Designing a minibinder against a DUF1273 protein

The target was a DUF1273 domain-containing protein from Oscillospiraceae, and the sequence used may represent just one domain.

Target sequence: MREKTCCFTGHRVIPARSLPALAKELEQTLRRLIGAGVRYFGAGGALGFDTLAAETVLRLKGEYPGIRLILVLPCRDQTRGWREADVRRYRDILSRADKVVYTAERYSPGCMHRRNRHLVENSSVCVAYCTRETGGSAYTAQYARQRGLRLVLLGAGERPPSCAGGPSSL

Starting binder sequence: QKPTLAEYLENQRKFFVAQRELLQLIRDAAARKAARAANGQPPSGQDDVDPEDIEMYLESMRMAYEANQ

The site on the target combined helical residues, including M112, H113, R114, R117, G136 and Y139, with loops carrying R12 and V13, Y107, P109 and G110, and the stretch from R132 to G135. It offered several positive charges alongside aromatic rings and small glycines.

The binder had 69 residues and met the target with two helices and the loop between them. Helix 1 lay along target residues R132 to T134. Binder D50, E52 and D53 formed salt bridges with target R12, and further along helix 2, binder M56 rested against target M112, H113 and G136.

All structures and effects on binding here were computational predictions, not measurements. Each mutant was made from the best binder so far, called the parent sequence, and was compared with it. Mutations always refer to the binder.

Under S60->E, predicted affinity for the target rose sharply. The serine, on helix 2, had only grazed target T134 and G135. The longer glutamate lay against target H113 and Y139, hydrogen bonded to both, and formed a salt bridge with R117, so reach and negative charge probably both helped. The binder also shifted, bringing its E52 into a hydrogen bond with target Y107 while its D53 lost the salt bridge to target R12. This mutant became the parent sequence.

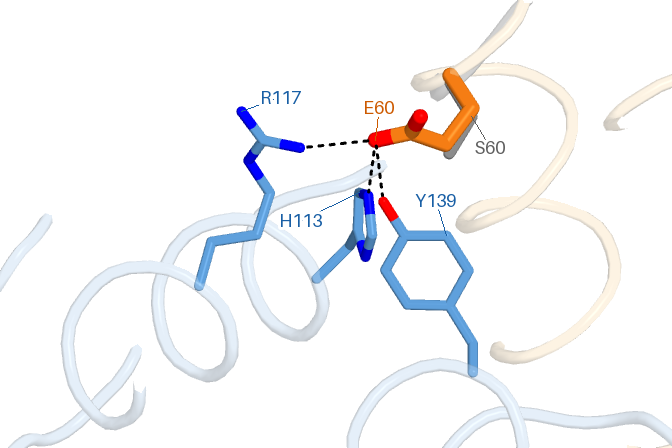
S60->E near target H113, R117 and Y139, with the old binder laid onto the new pose, the old side chain gray, the new one orange and target residues blue. The close-ups each come from a single predicted structure, whose polar contacts are dashed; only those that persist from model to model count as bonds in the text.

Predicted binding strength for the Q46->I + M56->L mutant was far lower than for the parent sequence. Binder Q46, in the loop, had made a backbone hydrogen bond to target R132, and M56 had nestled among target H113, G135, G136 and Y139. The mutant could not be placed reliably. Branched leucine may have fitted less well than flexible methionine, but the two mutations were not separated.

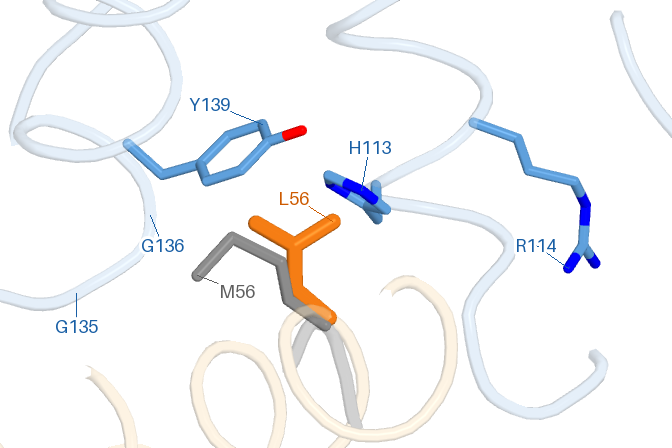
M56->L overlaid on the parent pose, with target H113, R114, G135, G136 and Y139.

In computed binding, the M63->K mutant underperformed the parent sequence by a wide margin. Binder M63, on helix 2, had only brushed target H113, so lost packing hardly explained the result. A positive charge near target R114 and R117 may have been unwelcome, though there was no dependable structure to confirm this.

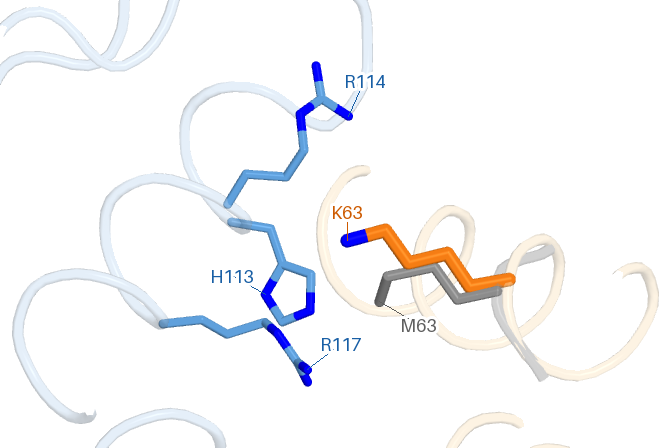
M63->K overlaid on the parent pose, with target H113, R114 and R117.

Modelling suggested that E52->M greatly loosened binding relative to the parent sequence. The glutamate, early in helix 2, had touched target R12, Y107 and M112 and hydrogen bonded to Y107. Methionine offered similar length without the carboxylate, and no clear binding arrangement emerged, suggesting that a nonpolar chain was not enough here.

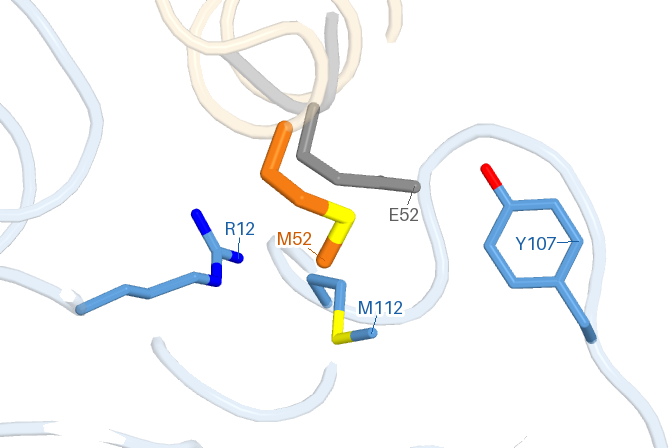
E52->M overlaid on the parent pose, with target R12, Y107 and M112.

The Y57->H + E60->I mutant's engagement with the target was predicted to fade severely. On helix 2, Y57 had hydrogen bonded to the backbone of target G135, while E60 had held target H113, R117 and Y139. Histidine is shorter than tyrosine, and isoleucine cannot make glutamate's polar bonds. Either change could have accounted for the lack of a well-defined complex.

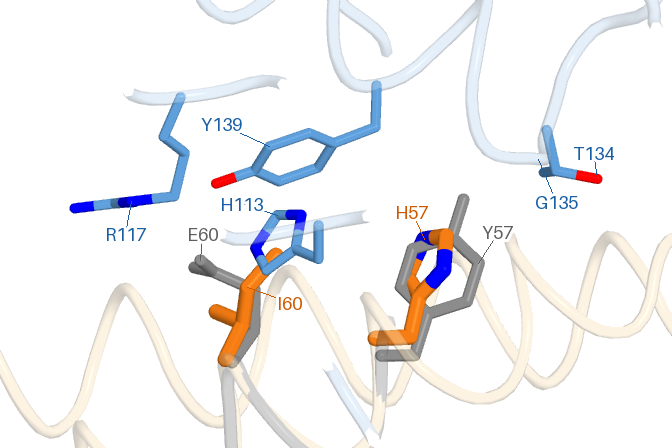
Y57->H + E60->I overlaid on the parent pose, with target H113, R117, T134, G135 and Y139.

In a word, the predicted effect of Q24->I was neutral. Both side chains, projecting from helix 1, rested against target T134, so this contact apparently did not need the glutamine's amide. The mutation was not carried forward.

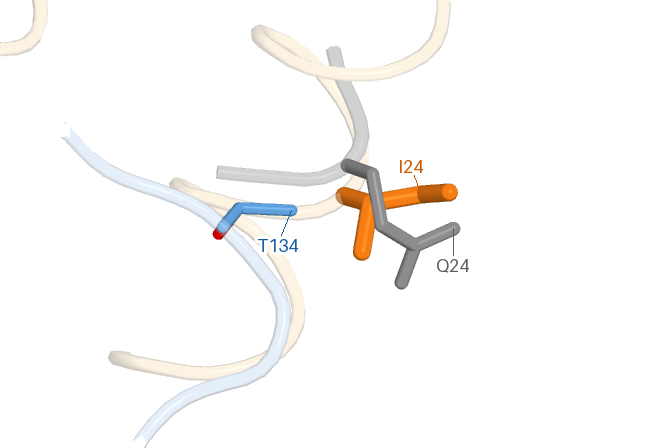
Q24->I beside target T134.

Under R32->E, computed affinity dropped steeply. Binder R32, on helix 1, had lain against target R132 despite their like charges. Glutamate might have seemed a natural partner, yet the mutant had no trustworthy placement. Arginines can stack their flat guanidinium groups, and such packing may have been lost, but charge alone did not explain the outcome.

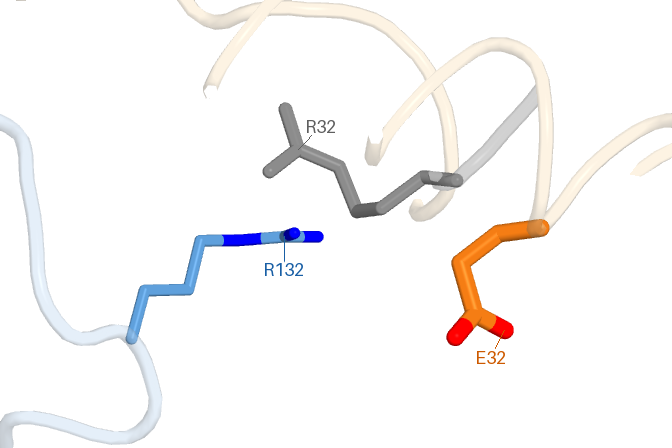
R32->E beside target R132.

Modelled binding strength for E52->F + M63->Q fell far below that of the parent sequence, and the binder's position became uncertain. Phenylalanine could not reproduce the hydrogen bond from binder E52 to target Y107, whereas M63 had only a faint contact with target H113 to lose. Position 52 was a plausible cause, although single mutations at both positions had already proved costly.

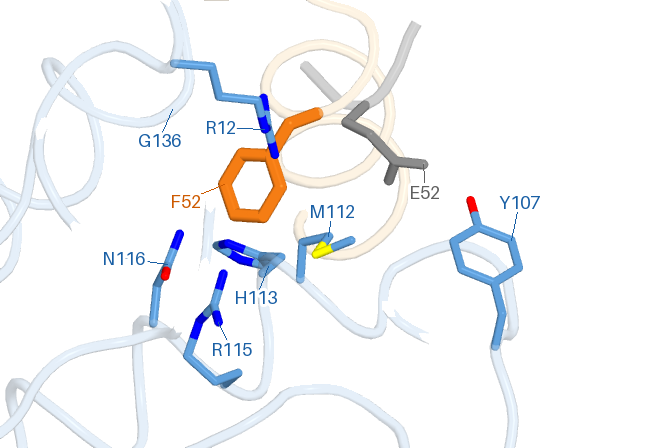
E52->F overlaid on the parent pose, with target R12, Y107, M112, H113, R115, N116 and G136.

The E55->R mutant's predicted binding badly trailed that of the parent sequence. Binder E55, on helix 2, had leaned on target P109 without forming a salt bridge. No reliable complex was obtained with arginine, whose greater bulk and reversed charge may both have been awkward at this arginine-rich site.

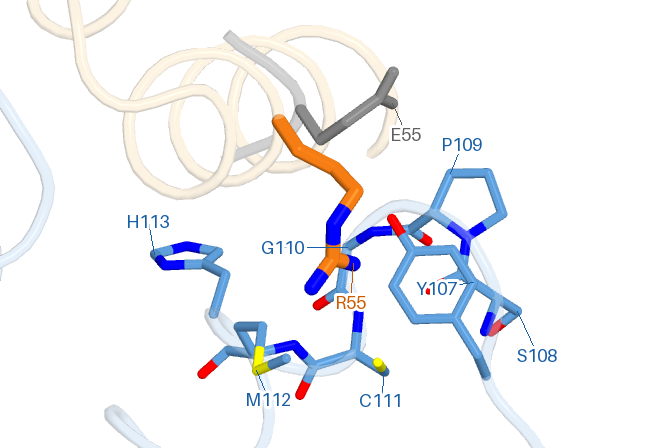
E55->R overlaid on the parent pose, with target residues Y107 through H113.

The calculations suggested that E52->K + M56->W loosened binding drastically, leaving the binder without a settled orientation. Lysine put a positive charge where glutamate had touched target R12 and bonded to Y107. Tryptophan put a large, rigid ring system where methionine had fitted against target H113, G135, G136 and Y139. Repulsion, crowding or both could have been responsible.

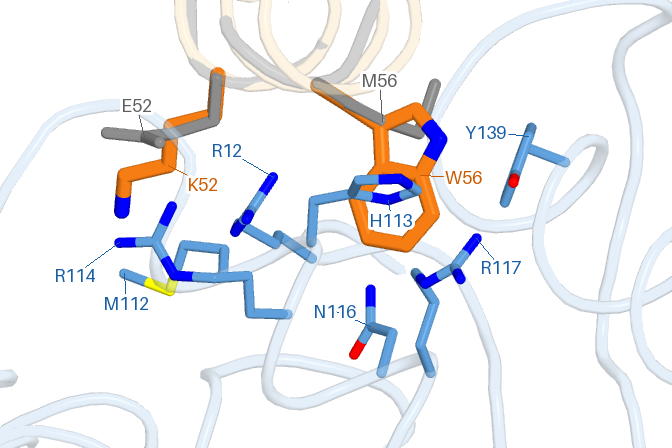
E52->K + M56->W overlaid on the parent pose, with target residues including R12, M112, H113 and Y139.

With R20->I + E59->P, expected engagement with the target weakened greatly. Binder R20, on helix 1, had made no consistent target contact, but E59 on helix 2 had touched target G110 and H113 and formed a salt bridge with R114. Proline removed that charge and may have distorted the helix. This made it the likelier cause, though it was not tested alone and the mutant's contacts were unresolved.

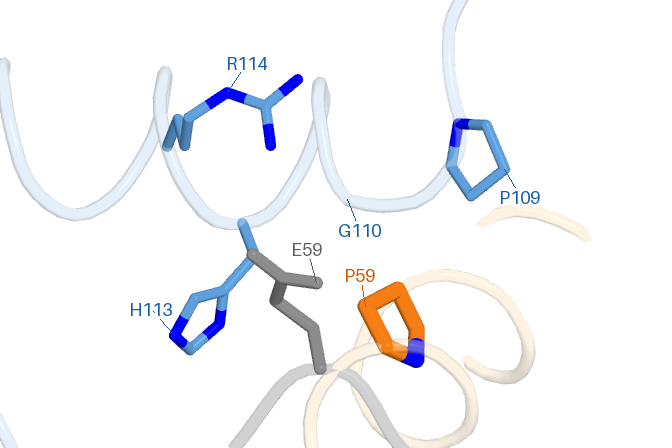
E59->P with target P109, G110, H113 and R114.

Put briefly, the prediction for M56->F was much worse. Phenylalanine kept the position hydrophobic, yet no convincing complex resulted. Methionine had lain close to target G135 and G136 and the rings of H113 and Y139, a surface that seemed to suit a slender, flexible chain better than a stiff ring.

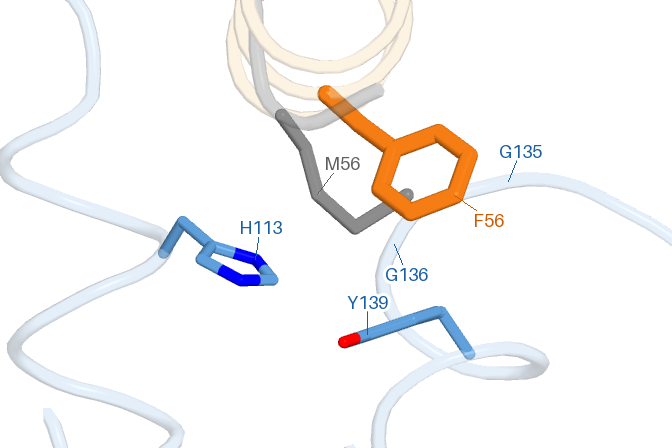
M56->F with target H113, G135, G136 and Y139.

Under V17->K + M63->K, predicted affinity went up. On helix 1, V17 had no lasting target contact in the parent sequence, whereas K17 reached target Q142 and hydrogen bonded to it. Binder K63 traded a glancing contact with target H113 for a position near the like charge of R117, and binder E59 gained packing against target R114. Since M63->K alone had been very damaging in the same background, V17->K appeared to make the difference. Whether K63 helped once K17 was present remained unknown. Both mutations joined S60->E in the parent sequence.

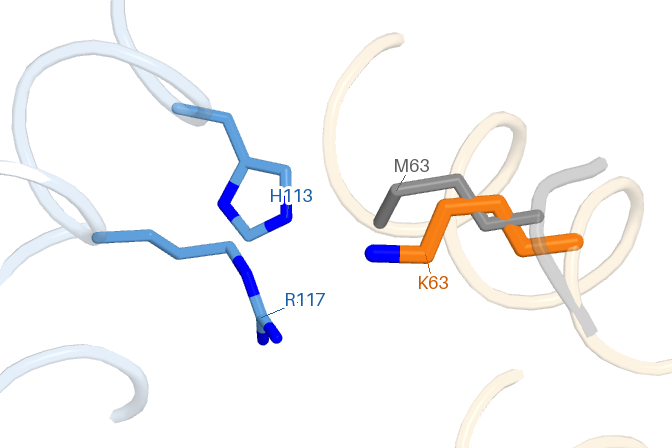
M63->K with target H113 and R117.

Computed binding strength for the E52->R mutant was far lower than for this new parent sequence. Glutamate had hydrogen bonded to target Y107 and touched M112. With arginine the binder could not be positioned with any certainty, perhaps because a long, positive side chain was poorly tolerated near target R12.

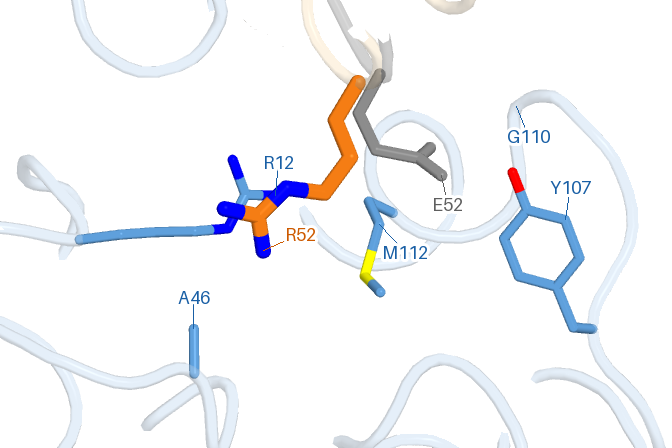
E52->R overlaid on the parent pose, with target R12, A46, Y107, G110 and M112.

The L25->V + E59->Y mutant heavily underperformed the parent sequence in modelled binding. Valine on helix 1 kept leucine's contact with target T134. Tyrosine likewise kept the packing against target H113 and R114, but lost the salt bridge to R114. That loss was the most evident explanation, although the valine may have contributed, and new packing by binder E21 and Y57 did not compensate.

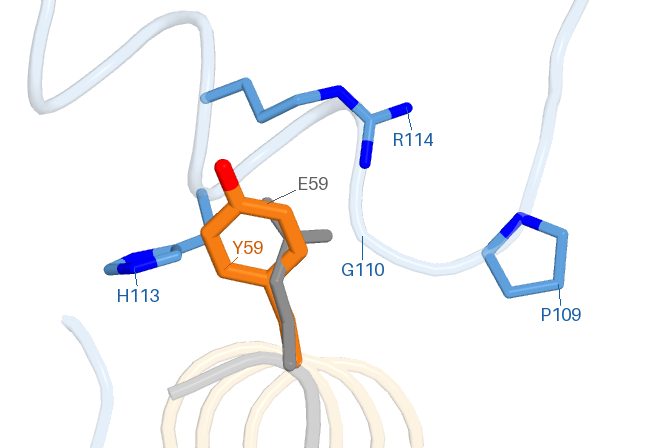
E59->Y with target P109, G110, H113 and R114.

The modelled complex suggested that E55->Q made binding much looser. Glutamate had sat against target P109, while glutamine only skimmed Y107 and P109. So small a change in contacts scarcely explained so large an effect. Because the two side chains are almost the same size, this result and E55->R together pointed to a need for negative charge.

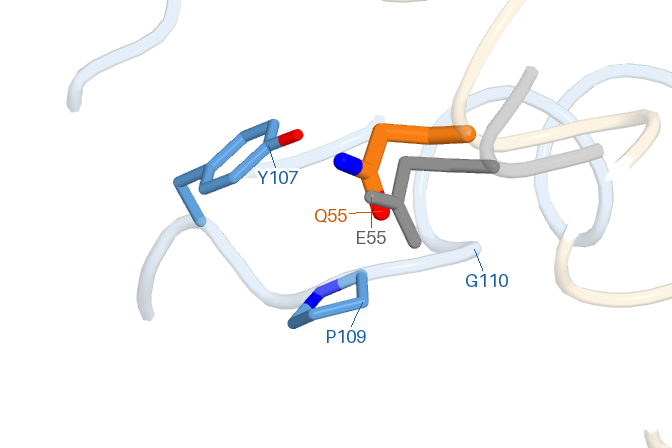
E55->Q with target Y107, P109 and G110.

The E59->D mutant's engagement with the target was predicted to fade, though not drastically. Aspartate kept the charge but was one methylene shorter. It lost the salt bridge and packing with target R114 and hardly reached H113, which suggested that the acid needed glutamate's length.

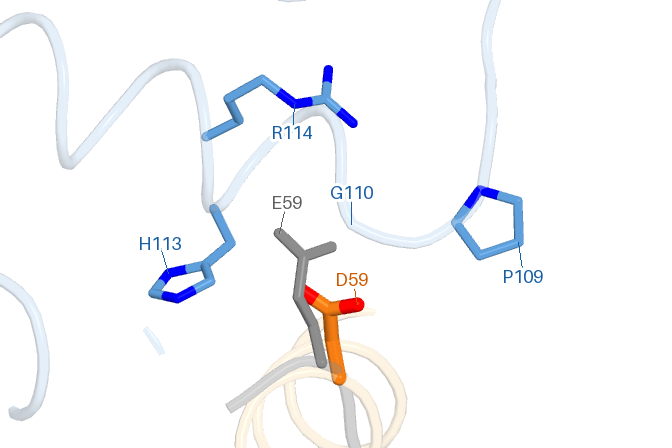
E59->D with target P109, G110, H113 and R114.

In short, the computed result for M56->Y + E59->F was far worse. Tyrosine retained contact with target G135 and Y139 but lost H113 and G136, and phenylalanine found no regular partner, giving up the salt bridge to target R114. The binder shifted, gaining contacts that included a salt bridge from its E52 to target R115, while its K17 left target Q142 and its Q24 and L25 left target T134. Neither ring could be blamed individually.

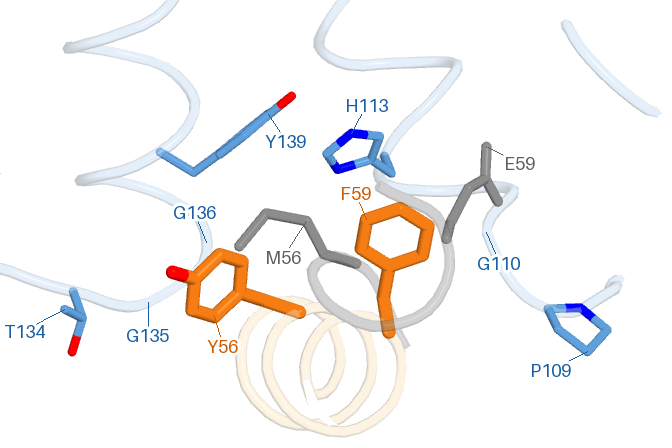
M56->Y + E59->F with target P109, G110, H113, T134, G135, G136 and Y139.

Under E52->D + E60->Q, expected affinity fell a long way. Aspartate gained a salt bridge with target R12 and still touched M112, but lost Y107. Glutamine stayed against target Y139 but lost the hydrogen bond to H113 and the salt bridge to R117. The bond from binder K17 to target Q142 also disappeared. Shortening one acid and neutralizing the other may each have contributed.

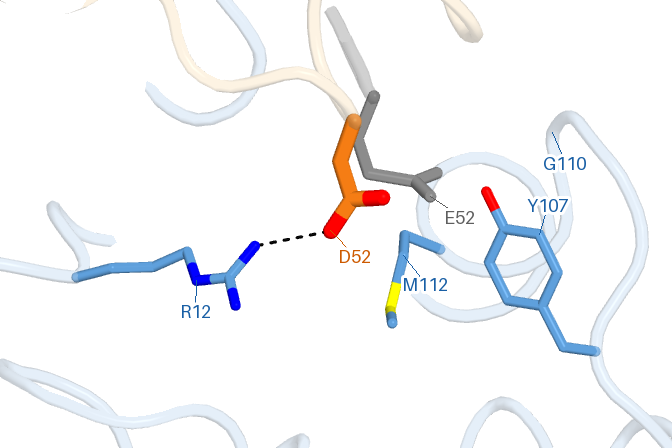
E52->D with target R12, Y107, G110 and M112.

The best design overall carried V17->K + S60->E + M63->K. It was predicted to bind far better than the starting binder, with a confidently modelled interface.

Final binder sequence: QKPTLAEYLENQRKFFKAQRELLQLIRDAAARKAARAANGQPPSGQDDVDPEDIEMYLEEMRKAYEANQ

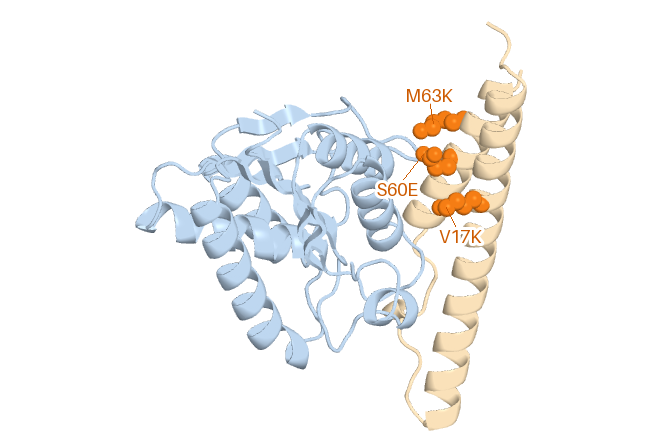
The whole final complex, with the target pale blue, the binder pale orange and the side chains that differ from the start as orange spheres.

The predictions favored an acidic face on binder helix 2, with glutamates at four positions. E60, the source of the largest gain, engaged target H113, R117 and Y139. E59 paired with target R114, E52 hydrogen bonded to target Y107, and E55 lay against target P109. Among them, a flexible methionine at binder position 56 fitted the surface formed by target H113, G135, G136 and Y139. Binder D53 and Y57 added hydrogen bonds to the target's glycine backbone, and D50 paired with target R12.

On binder helix 1, the predictions favored a lysine at 17 that could reach target Q142 and arginine over glutamate at 32, while position 24 accepted either glutamine or isoleucine. They argued against neutralizing, reversing or shortening the helix 2 glutamates, putting a ring at 56, or introducing K63 without K17. Negative charge appeared to suit this target where the side chain also had the position and length to meet its partner.